# A minibinder against an HNH nuclease domain-containing protein

A proline, flanked by leucines and a phenylalanine, marked the binding site on the target, an HNH nuclease domain-containing protein from Alphaproteobacteria. A 65-residue minibinder was varied against it in rounds, each starting from the best design so far, called the template. No binder was made or tested; all structures and outcomes were computed.

Target sequence: MTARSAYHHLYNLSAWRRRLRPEHLAREPLCRACLRRGIVNDGTLTASGTRQGNPKRCRLVVDHVIPHRGDPALFLDPGNLQTLCPDDHDQNKQRLEARGFSEERGADGWPVDPQHPANR

Starting binder: MTYIKAYLVGVAGSVELRAEDVIEFLEESAKHKGVNVKVRLLGSELVEREPDESLYLLVFQVEVQ

Predicted structure:
């Protein structure tokens, strides 16, 4: 059992379904990680920029930048959301599971996750 | 059993509506663990005023049913 499956029930909350997710997609309608690589991906491309051939993966995922770890302040913060394609989302999940923290950095170049070794 | 939870949260509009989001979160989280709780907002305190979103301390009472 991963930490993410322990929290899946939170994504049924009215705050998530009716406000946080749809409002974030309106603000950020492209995969952020793809855009950093110069790829304009609205959910129709793989992370490498080729056409997504799997219809179940022609979508965008809204994810938390700092893992919320069950903390409502992090879960409910609209500023703690990002849009990713499924490939980049899966990679983030794998890296977080292996490390226990996010490598994401803010505009100042400093890690945003309080659990990152640089923030301990 | 009754205890206090407090969170620093950003609020762009109604403190009361934000508090309802936190209440829903806390009640559902407890329910997922097999515990029914009743949560109510005890108070709020403006911590830092910002142009788009201000930081508030929200304090909740959590009562195990």

The binder's first helix supplied most of the starting interface. Its Phe25 lay against target Leu10, Leu13, Gly70, Pro72 and Phe75, while its Asp21 formed a salt bridge with target Arg19. From the first strand, Tyr7 and Val9 met target Pro72 and Ala73, respectively.

## The surface around target Leu13 and Pro72

According to the prediction, the first replacement, E24Y, made the binder worse at holding the target. Glu24, on the binder's helix, had rested against target Leu13 and Ser14 and hydrogen-bonded to the Ser14 backbone. Tyrosine may have been unable to reproduce that bond, although the variant could not be placed reliably.

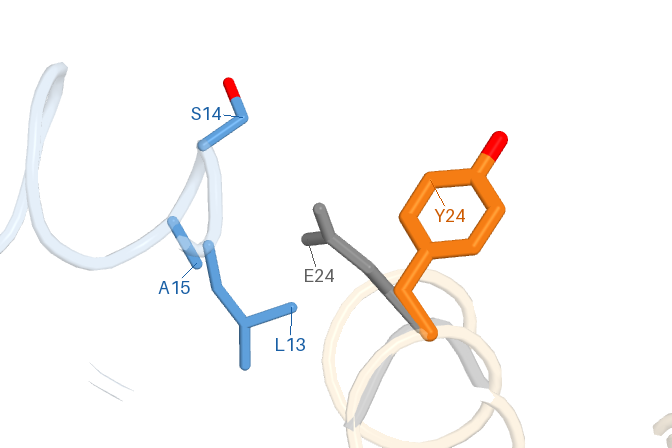
E24Y beside target Leu13, Ser14 and Ala15, with the old side chain in gray, the new one in orange and target residues in blue. Here and below, any dashes link polar atoms that lie close in one sampled model; the text follows the consensus of the predictions, so the two can differ.

In round 2, Y7M made predicted binding weaker. Methionine still reached target Pro72 from the first strand, while binder Phe25 exchanged its contact with target Gly70 for one with Leu76. Aromatic rings stack well on proline, and a flexible chain was probably a poorer partner.

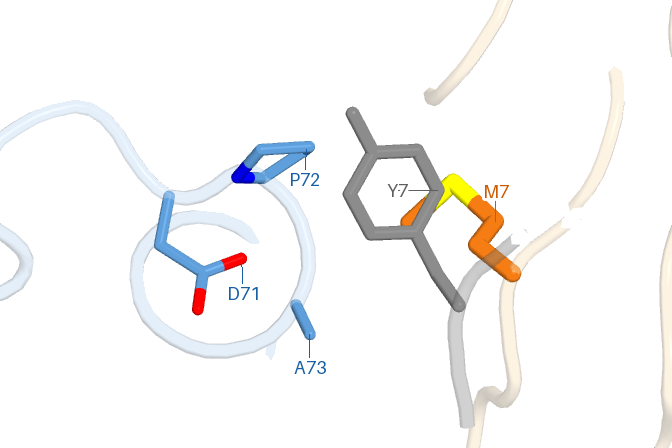
Y7M beside target Asp71, Pro72 and Ala73.

Following F25N in round 3, the target was expected to be bound far less well than by the template. No dependable bound arrangement emerged. A small polar amide presumably could not cover the hydrophobic patch on which the phenyl ring had lain.

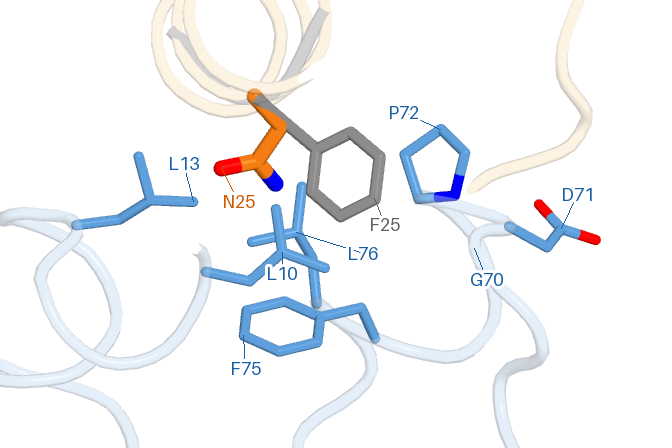
F25N overlaid on the template's pose, near target Leu10, Leu13, Pro72 and Phe75.

In terms of modelled binding, Y7F in round 4 was neither a gain nor a loss, and the template kept Tyr7. Phenylalanine preserved the contact with target Pro72. Taken with the methionine result, this suggested that the ring mattered more than its hydroxyl.

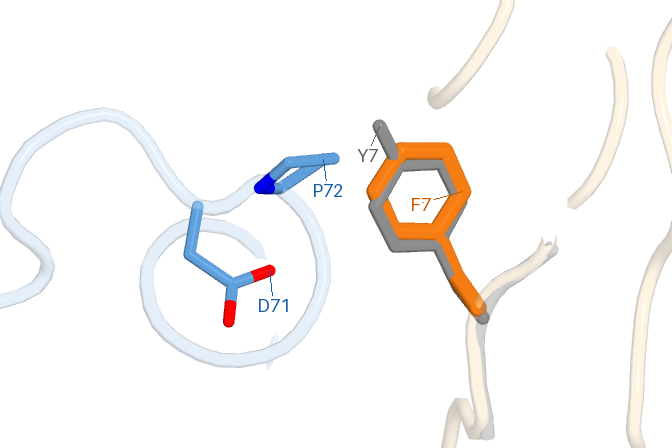
Y7F beside target Asp71 and Pro72.

## The first strand and the edges of the site

Round 5 introduced G10A, which was predicted to make the binder better at holding the target. Glycine had made no lasting contact, whereas alanine grazed target Asp77, and binder Arg18 now settled against target Leu76. So light a touch explained little, but alanine may also have stiffened the first strand. This variant became the template.

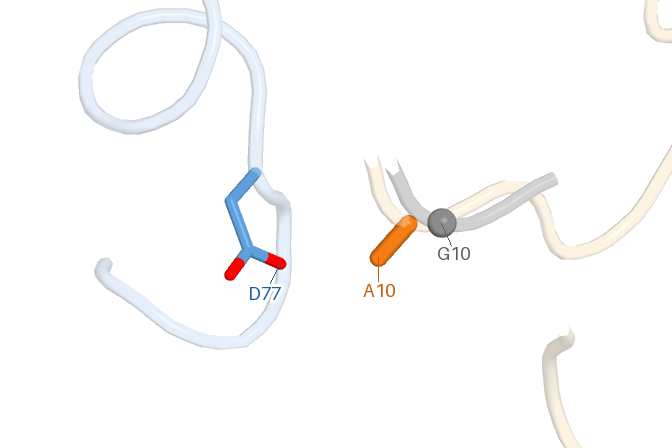
G10A beside target Asp77.

Y7R/H32Y, in round 6, made computed binding much weaker. On the helix, Tyr32 kept the histidine's contact with target His9 and added His8. Binder Arg7, however, left target Pro72 and only brushed Ala73, while binder Val9 and Phe25 lost target Ala73 and Gly70, respectively. Removing the ring at position 7 was a plausible cause, though neither replacement was examined alone.

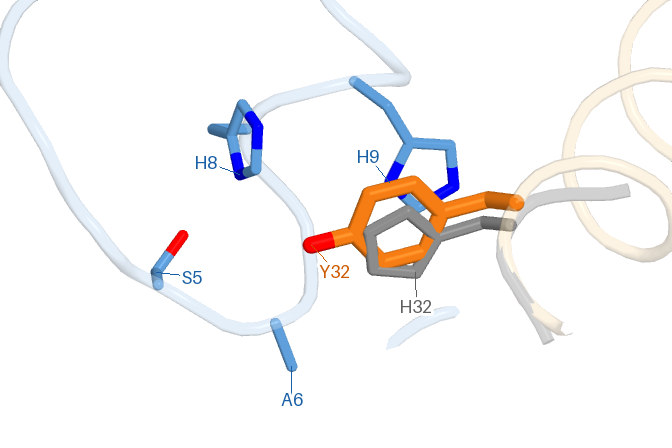
H32Y beside target Ser5, Ala6, His8 and His9.

## The helix face opposite target Arg19 and Leu76

After D21L/E24F in round 7, the target was predicted to be held far more poorly than by the template, and the binder's placement became uncertain. Binder Asp21 had paired with target Arg19, and Glu24 had bonded to the target backbone at Ser14 and Ala15. Hydrocarbon side chains could supply neither interaction.

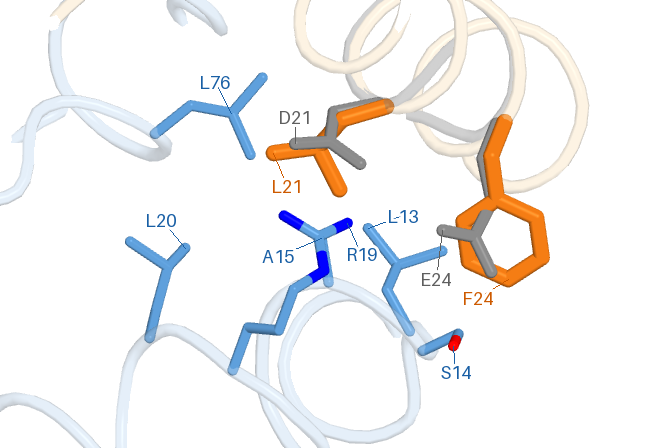
D21L/E24F overlaid on the template's pose, near target Leu13, Ser14, Ala15 and Arg19.

For predicted binding, D21V in round 8 was a large step backward. Aspartate had fitted against target Ala15 and Leu76 while offering its charge to Arg19; with valine, no trustworthy complex was obtained. This single replacement suggested that hydrophobic contact could not stand in for the salt bridge, although valine's low helix propensity may have contributed.

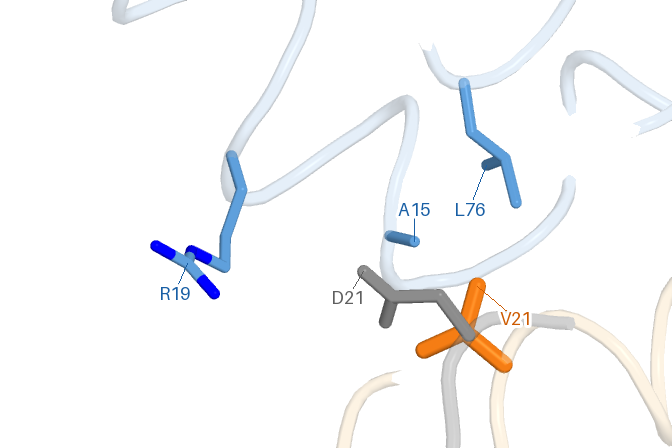
D21V beside target Ala15, Arg19 and Leu76.

By the calculation, L8K/D21V/E24Q/F25D in round 9 left the binder far worse at holding the target, with no clear bound position. Binder Leu8 had only skimmed target Ala73, but the helix replacements removed the salt bridge and put a charge where the hydrophobic patch had been covered. D21V had been very costly alone, so the others' shares remained unknown.

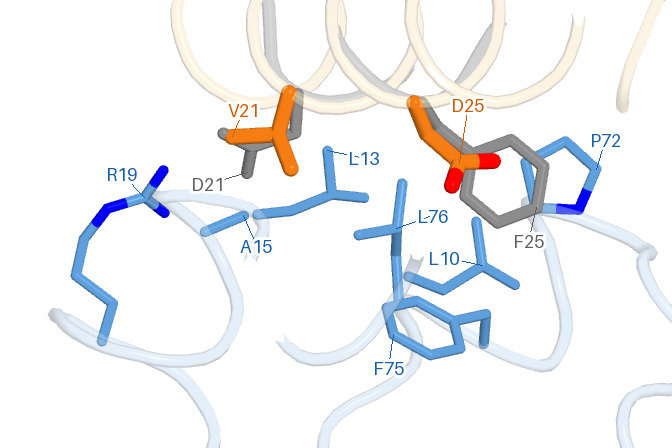
D21V/F25D overlaid on the template's pose, near target Leu10, Arg19, Pro72 and Leu76.

In round 10, F25L made modelled binding much weaker. Leucine retained target Leu10, Leu13, Pro72 and Phe75 and reached Leu76 instead of Gly70, while binder Glu24 lost its hydrogen bond to the target's Ala15 backbone. These modest shifts hardly explained so large a loss; perhaps the flat ring fitted the same neighbours more closely.

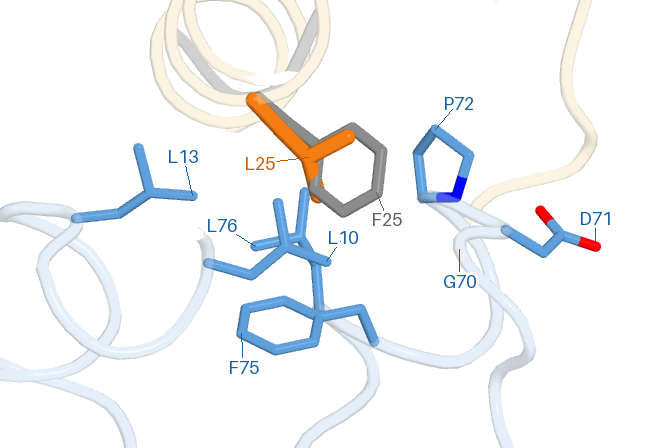
F25L among target Leu10, Leu13, Gly70, Pro72, Phe75 and Leu76.

Following Y7F/A10D/R18E/F25L in round 11, the target was expected to be bound much less well than by the template. The variant, which could not be docked convincingly, repeated the unfavorable F25L. It also put acids at binder positions 10 and 18, previously beside target Asp77 and Leu76, so charge repulsion may have added to the cost.

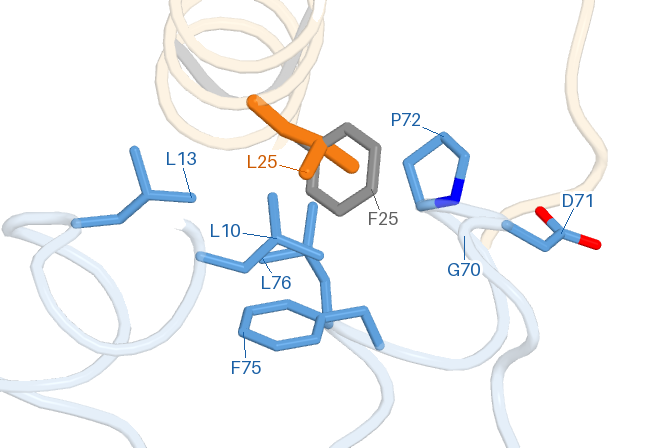
F25L overlaid on the template's pose, near target Leu10, Leu13, Pro72 and Phe75.

In terms of computed binding, Y7F/R18G/D21I/F25Y in round 12 was a major setback, and the geometry of the complex was unresolved. Glycine removed the side chain that had met target Leu76, isoleucine could not pair with target Arg19, and tyrosine added a hydroxyl to the ring facing the hydrophobic patch. Any of these could have contributed.

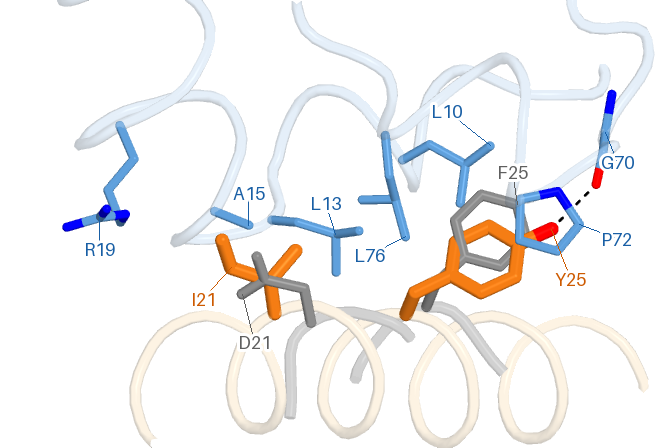
D21I/F25Y beside target Leu10, Leu13, Arg19, Pro72 and Leu76.

According to the prediction, D21A/F25S in round 13 made the binder far less able to hold the target. Alanine lacked the charge to engage target Arg19, and serine lacked the bulk to span Leu10, Pro72 and Phe75. Losing both anchors probably explained why no reliable binding mode appeared.

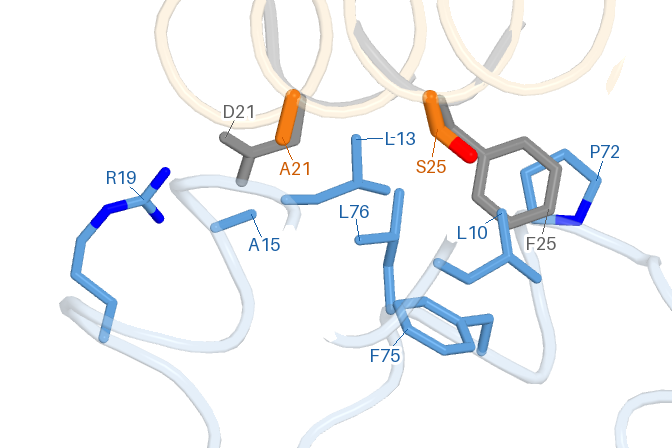
D21A/F25S overlaid on the template's pose, near target Leu10, Arg19, Pro72 and Phe75.

L17F/R18F/E24D/F25I, in round 14, left predicted binding about the same, and the template was retained. Binder position 17 lost its contact with target Arg19, and Asp24 gave up the backbone hydrogen bonds, merely grazing Leu13. Binder Phe18 lay on target Leu76, Ile25 met Leu10, Pro72, Phe75 and Leu76, and binder Glu28 gained target His9. Phe25 was thus replaceable in this setting, perhaps because isoleucine fitted better than leucine or because the accompanying replacements compensated.

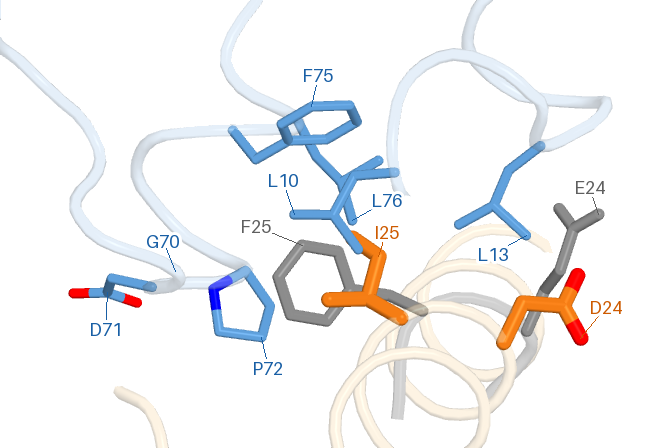
E24D/F25I beside target Leu10, Leu13, Pro72, Phe75 and Leu76.

## The flanks at target His9 and Pro78

With R18M/S29D in round 15, the target was predicted to be bound better than by the template, and both replacements were carried forward. Met18 kept the contact with target Leu76, and Asp29 hydrogen-bonded to target His9, which serine had scarcely reached. Binder Val9 lost target Ala73, and Glu24 lost its packing on Ser14 and its bond to Ala15. The new hydrogen bond, a nonpolar partner for Leu76, or both apparently outweighed these losses.

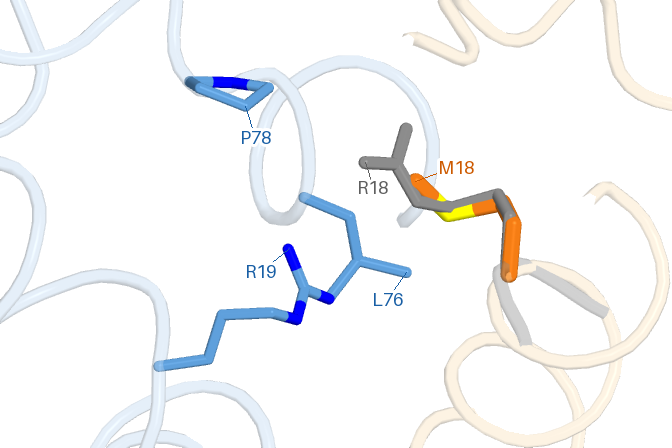
R18M beside target Arg19, Leu76 and Pro78.

For modelled binding, Y7W/D21Y/E24Q/D29E in round 16 was a long step back from the new template. The set removed the charge facing target Arg19, lengthened the acid that had reached His9, enlarged the ring by Pro72 and neutralized the side chain by Leu13. Without a credible bound structure, the lost salt bridge was only a likely contributor.

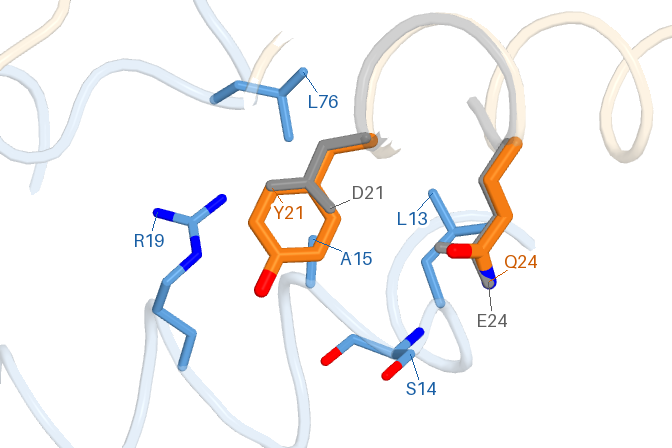
D21Y/E24Q overlaid on the template's pose, near target Leu13, Ser14, Ala15 and Arg19.

In round 17, I4T/L8I/A12L/L57H was predicted to improve the binder's hold on the target, and it was kept. In a binder loop, Leu12 reached target Pro78, where alanine had made no stable contact. Binder Val9 and Glu24 also regained their packing on target Ala73 and Ser14. On the strands, positions 4 and 57 still lacked steady contacts, and Ile8 brushed target Ala73 as leucine had. Covering Pro78 was the most direct explanation, though A12L was never isolated.

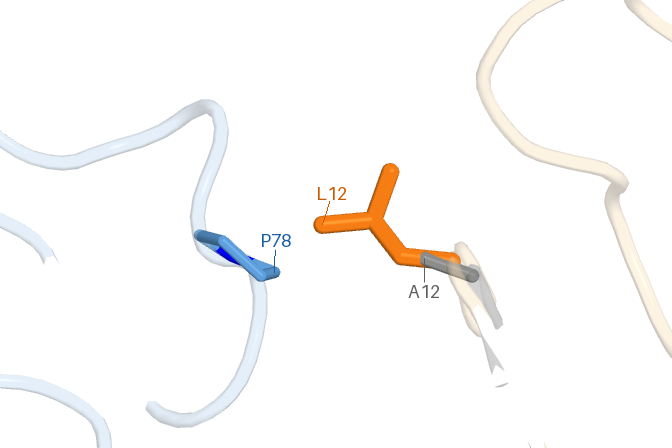
A12L beside target Pro78.

## The interface as a whole

The best design came from round 17 and carried I4T/L8I/G10A/A12L/R18M/S29D/L57H. Its predicted binding was far better than that of the starting binder, and its interface was modelled with confidence.

Final binder: MTYTKAYIVAVLGSVELMAEDVIEFLEEDAKHKGVNVKVRLLGSELVEREPDESLYHLVFQVEVQ

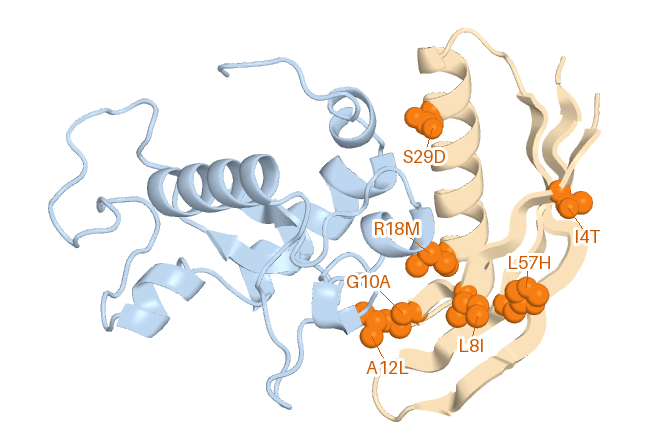
The final complex, with the target in pale blue, the binder in pale orange and side chains that differ from the start as orange spheres.

The predictions favored a binder anchored by Phe25 on the hydrophobic patch around target Pro72 and by Asp21 opposite target Arg19. Support came from tyrosine or phenylalanine at binder position 7, glutamate at 24 near the target's Ser14 backbone, and alanine rather than glycine at 10. Nonpolar Met18 and Leu12 against target Leu76 and Pro78, and Asp29 bonded to target His9, were favored only as parts of combined replacements.

The predictions argued against methionine at binder position 7, tyrosine at 24, and every variant that gave up Asp21. At position 25, small polar residues and even leucine were disfavored, and isoleucine was tolerated in the one combination in which it appeared.